# Design review: a minibinder for a DUF2147 protein

The target is a DUF2147 domain-containing protein from Aurantimonadaceae, possibly one domain of the full protein.

Target sequence: MRRFLLSAALLAFASSSASAEEPILGKWRAPGGGIVEVTNCGGAYCATVVSGRHKGKTAGRMNGSEGTYEGTVTDPRDDRSYSGRAAVDGDVLKLKGCALKVLCKTQTWTRA

Starting minibinder, 84 residues: SEEKLEYLSELMKEKFFGDYSLEEVKEIVKSANYEILFSRLKKKFPKKAEEVLGFMRPKPEDEFEFDLENSSYEDLKSFVEYFQ

The site lies mostly on target strands. Nonpolar A99, L100, V102, L103 and C104 sit with Y82 among basic R80, R85, K96, K101 and K105. The binder meets them with its fourth and fifth helices and an intervening strand, which pairs with the target's backbone.

All structures and outcomes here come from structure prediction, with no binding measured. Each mutant is built on and compared with the template, the best design so far. Mutations always refer to the binder.

## 1. L76E

L76, in the fifth helix, rests against target V102. The mutant is predicted to bind far more weakly than the template. It has no reliable pose, probably because a charge suits this nonpolar contact poorly.

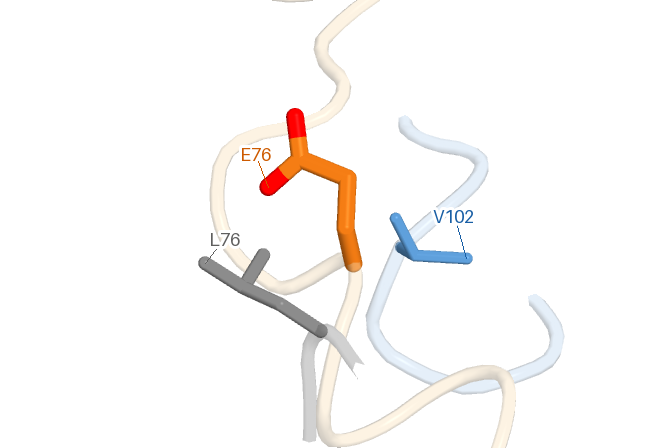
L76E beside target V102, with the old side chain gray, the new one orange and target residues blue. Each close-up shows one of several predicted models, with close polar atoms joined by dashes; the text goes by what most predictions agree on, which may be fewer bonds.

## 2. F66H and N70L

Strand residue F66 covers target V102 and L103, while loop residue N70 grazes target R85 and K96. The modelled mutant associates far less readily, without a dependable pose. A smaller, more polar ring may cover the patch badly, though N70L could contribute.

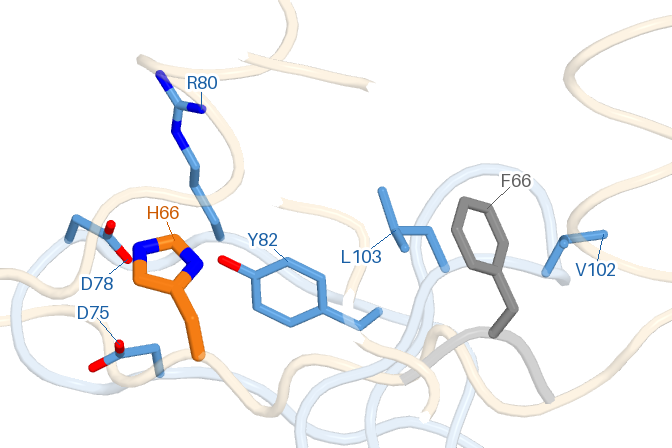
F66H overlaid on the template's pose, near target Y82, V102 and L103.

## 3. F55P and E65S

F55, in the fourth helix, contacts target R80 and Y82. Strand residue E65 forms a salt bridge with target K96 and pairs with the target backbone at C104. Together the mutations strengthen the predicted interaction, and both enter the template.

P55 still touches target R80 and makes a backbone hydrogen bond to target Y82. S65 keeps the pairing without the salt bridge, and binder F64 leaves target K105. The new hydrogen bond may help, but neither mutation is tested alone.

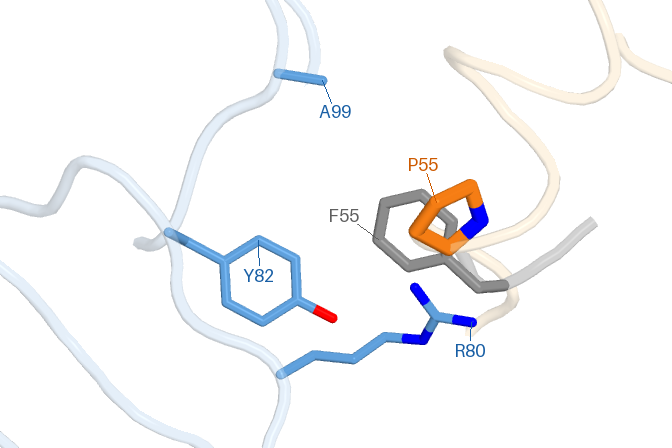
F55P with target R80, Y82 and A99.

## 4. D62H and D67V

Both loop aspartates form salt bridges, D62 with target R77 and K105, and D67 with target R85 and K96. Replacing them shifts predicted binding very unfavorably. No trustworthy pose emerges, plausibly because those basic residues lose their partners.

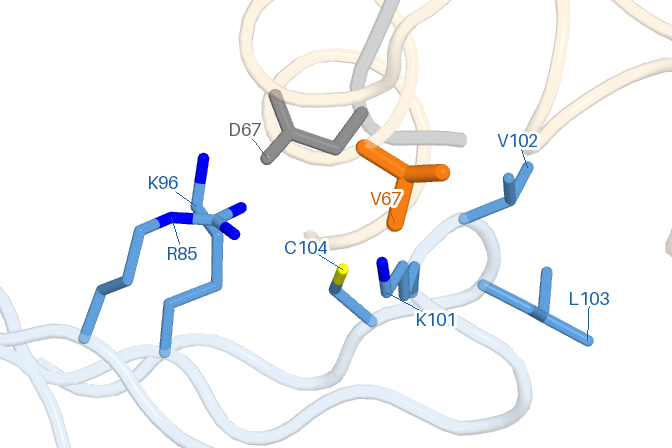
D67V overlaid on the template's pose, near target R85, K96 and V102.

## 5. V52W and K59E

Helical V52 touches target L100. Loop residue K59 forms salt bridges with target D75 and D78 but lies near the like charges of target R77 and K105. This mutant is a stronger predicted hit and becomes the template.

W52 spans target R80, A99 and L100, while E59 has no steady contact. Binder N70 gains target R85 and binder F83 gains target L100, although P55 loses its hydrogen bond and binder E61 leaves target P31 and R77. Broader packing, relief of repulsion or both could explain the gain.

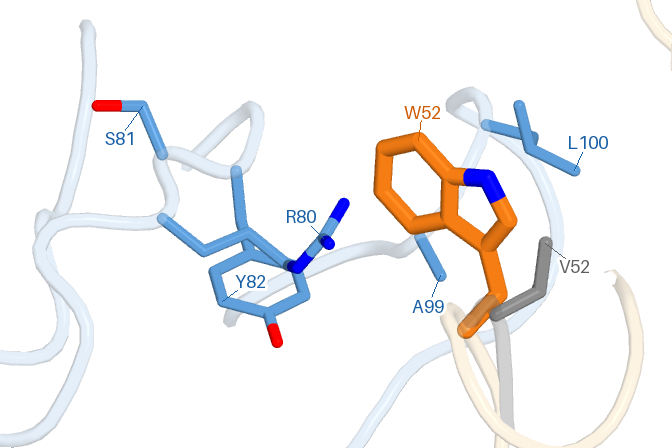
V52W, with the old binder overlaid on the new pose, near target R80, A99 and L100.

## 6. S71M

Loop residue S71 only brushes target K101 and V102. The mutant is expected to bind far more weakly. M71 lies against both residues, and binder N70 loses target R85. These small changes do not explain so large a drop.

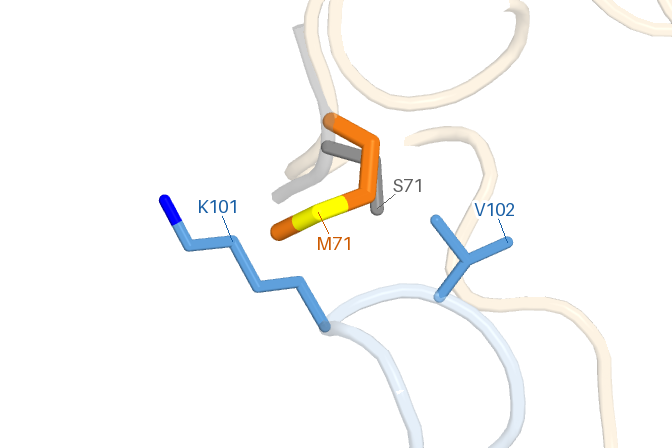
S71M with target K101 and V102.

## 7. E51W and D67Y

Helical E51 forms a salt bridge with target R80. D67 forms one with target K96 and bonds to the target backbone at V102. Predicted association is far poorer than the template's. The pose is uncertain, perhaps because aromatic rings cannot replace either charge pair.

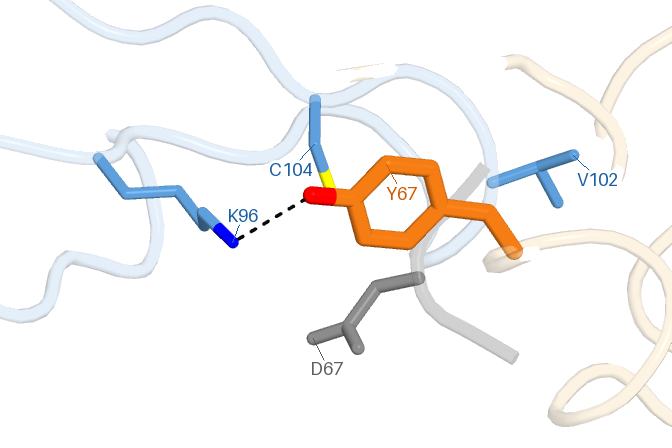
D67Y with target K96, V102 and C104.

## 8. L53M and F79K

L53, in the fourth helix, touches target L103, and F79, in the fifth, covers target L100, V102 and L103. The pair greatly weakens the computed interaction, leaving no reliable placement. Lysine on a nonpolar patch is the likelier cause, though it is not isolated.

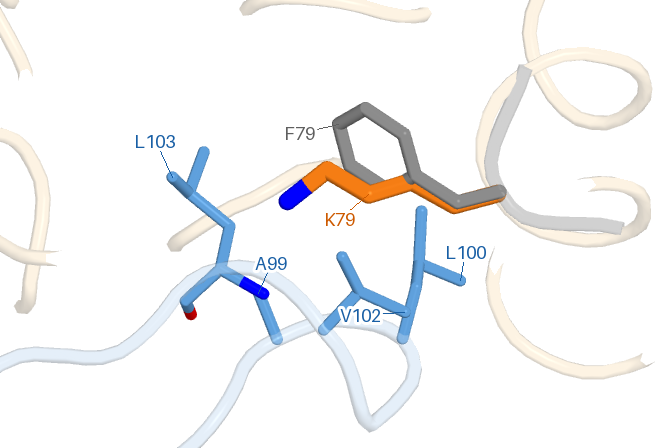
F79K overlaid on the template's pose, near target L100, V102 and L103.

## 9. N70E and S71W

N70 rests on target R85, and S71 skims target K101 and V102. The mutations shift predicted binding unfavorably.

E70 forms a salt bridge with target R85, and W71 packs against target K101 and V102, bonding to the former's backbone. Binder D75 also pairs with target K101. However, binder M56 loses target Y82 and binder D67 loses target C104, which may outweigh the gains.

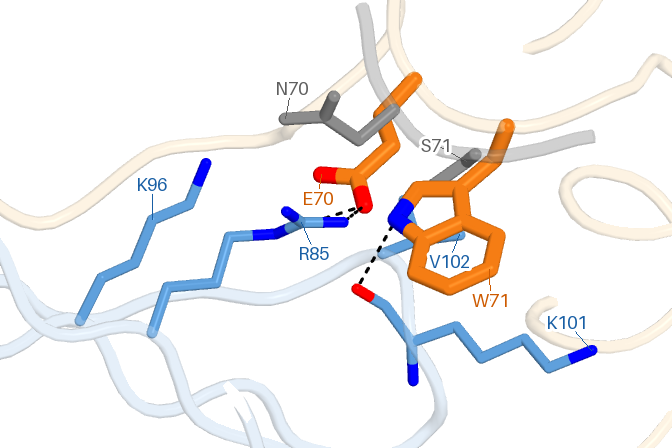
N70E and S71W with target R85, K96, K101 and V102.

## 10. D62R and F64E

D62 contacts target K105, and strand residue F64 contacts target L103. The mutant is a far weaker predicted hit, with no settled pose. Arginine near a lysine and glutamate against a leucine are both plausible mismatches.

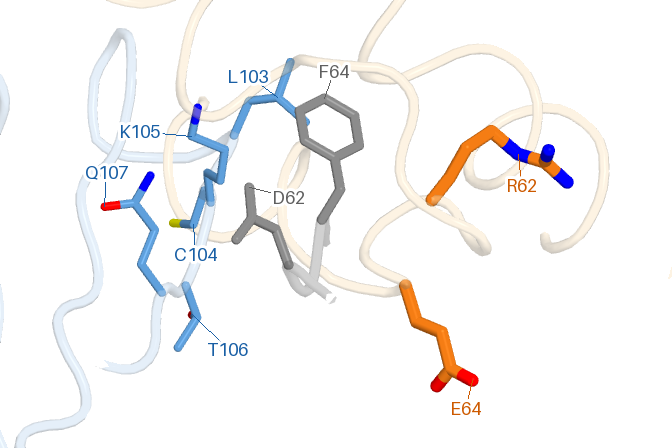
D62R and F64E overlaid on the template's pose, near target L103 and K105.

## 11. P55F and M56F

P55 now only grazes target R77, D78, Y82 and K105, while its neighbor M56 contacts target Y82, A99, C104 and K105. The mutant is predicted to bind more weakly.

F55 takes over the methionine's contacts, and both new rings reach target L103, which binder L53 and F64 no longer touch. The rings may displace useful packing, despite new hydrogen bonds nearby.

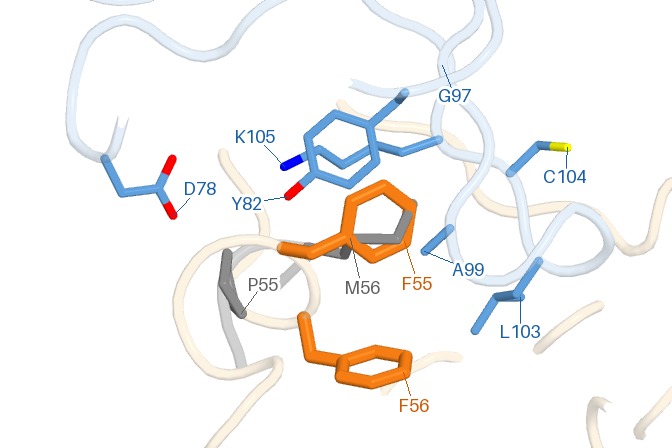
P55F and M56F with target Y82, A99, L103, C104 and K105.

## 12. F66Y

F66 lies against target V102 and L103. The modelled mutant associates more readily, so Y66 joins the template.

Y66 keeps only target L103, and binder M56 trades target K105 for L103. Binder E51 and P55 gain backbone hydrogen bonds to target R80 and K105, respectively. The benefit may therefore be indirect, through a better-seated fourth helix.

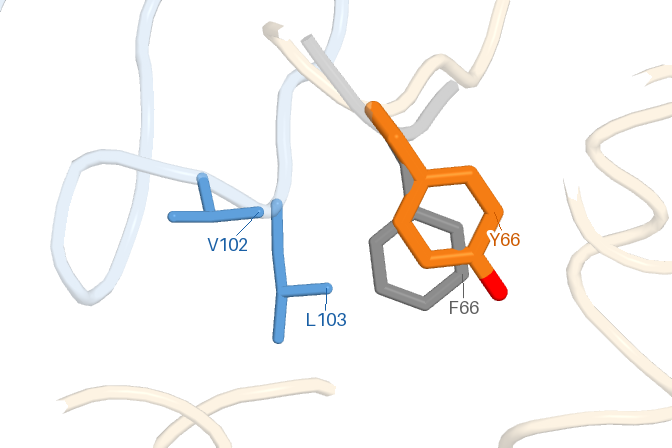
F66Y with target V102 and L103.

## 13. D62Y and E63Y

D62 touches target K105, and strand residue E63 pairs with the target backbone at T106. The tyrosines greatly weaken the predicted interaction.

Y62 reaches target P31, K105 and Q107, and Y63 keeps the pairing while packing against target T106. Binder M56 swaps target L103 for K105, and binder D67 loses its packing against target K96. Removing acids beside a basic site may cost more than the rings return.

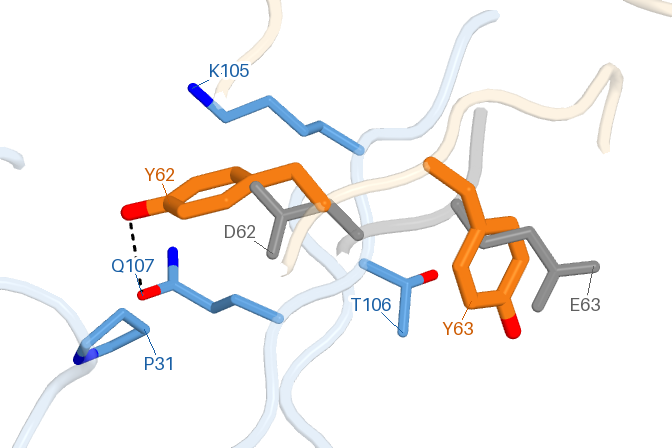
D62Y and E63Y with target P31, K105, T106 and Q107.

## 14. W52V and F64L

W52 spans target R80, A99 and L100, and F64 touches target L103. These mutations shift computed binding sharply for the worse. No dependable pose remains, suggesting that the smaller side chains cover too little surface.

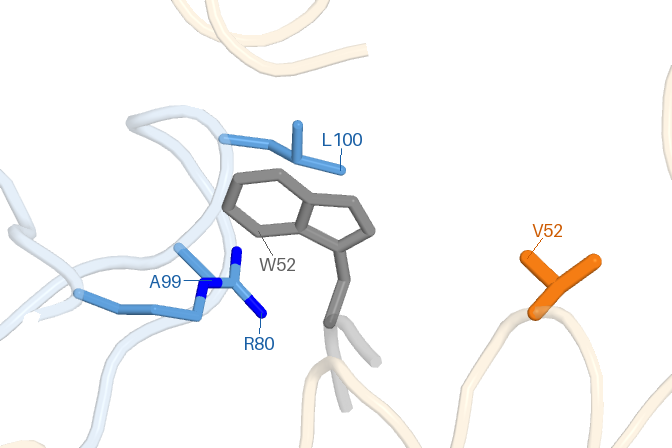
W52V overlaid on the template's pose, near target R80, A99 and L100.

## 15. P55D and M56H

P55 makes a backbone hydrogen bond to target K105, and M56 sits among target Y82, A99, L103 and C104. The mutant is a much weaker predicted hit and cannot be placed reliably. Polar side chains probably suit this largely nonpolar surface poorly.

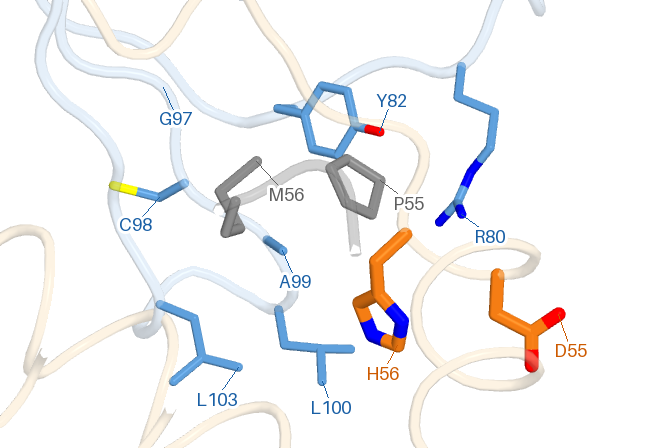
P55D and M56H overlaid on the template's pose, near target Y82, A99 and L103.

## 16. D62Q and N70D

D62 touches target K105, and N70 hydrogen-bonds to target R85. The mutant is expected to bind far more weakly, and its pose is unresolved. Every replacement of D62 fares badly, hinting that its charge matters, but each comes with another mutation.

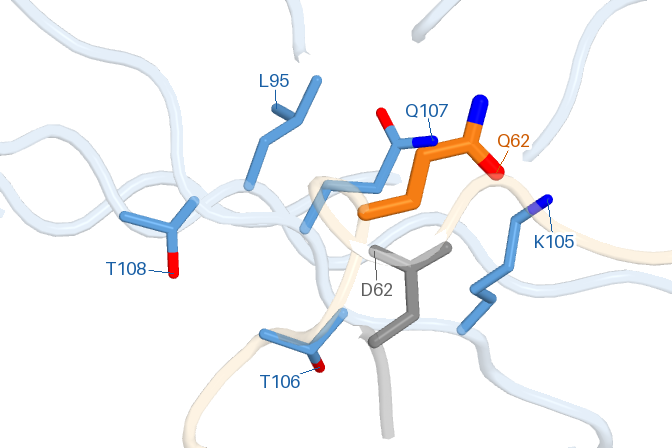
D62Q overlaid on the template's pose, near target K105, T106 and Q107.

## 17. W52V and R57K

W52 covers target R80, A99 and L100, while loop residue R57 makes a backbone hydrogen bond to target K105. The modelled mutant associates far less readily, with no convincing pose. Since R57K preserves charge and mutant 14 shares W52V, losing tryptophan is the likelier cause.

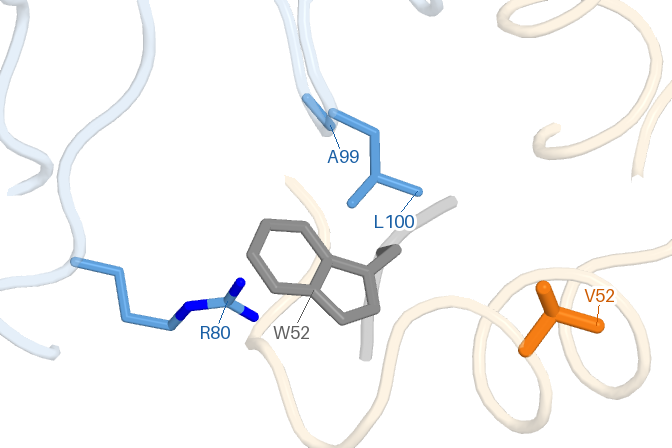
W52V overlaid on the template's pose, beside target R80, A99 and L100.

## The final design and what the target favors

The best design is mutant 12, carrying V52W, F55P, K59E, E65S and F66Y. It is predicted to bind far better than the start, with a confidently modelled interface.

Final sequence: SEEKLEYLSELMKEKFFGDYSLEEVKEIVKSANYEILFSRLKKKFPKKAEEWLGPMRPEPEDEFSYDLENSSYEDLKSFVEYFQ

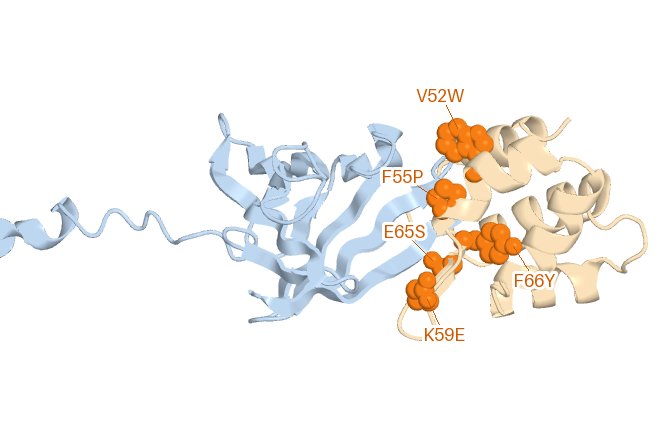
The final complex, with the target pale blue, the binder pale orange and side chains that differ from the start as orange spheres.

The predictions favor backbone pairing from binder positions 63, 65 and 67 to target T106, C104 and V102, surrounded by hydrophobic packing. On the binder, that means a large aromatic at 52, methionine at 56 beside proline at 55, leucines at 53 and 76, and aromatics at 64, 66 and 79, with tyrosine preferred to phenylalanine at 66. They also favor keeping binder acids at 51, 62 and 67, facing target R80, K105 and K96, whereas serine suffices at 65.

The predictions argue against charges on the nonpolar patch, paired phenylalanines at binder positions 55 and 56, and bulk at 71, even when it adds contacts. Most of these preferences rest on paired mutations; only those at binder positions 66, 71 and 76 are tested singly.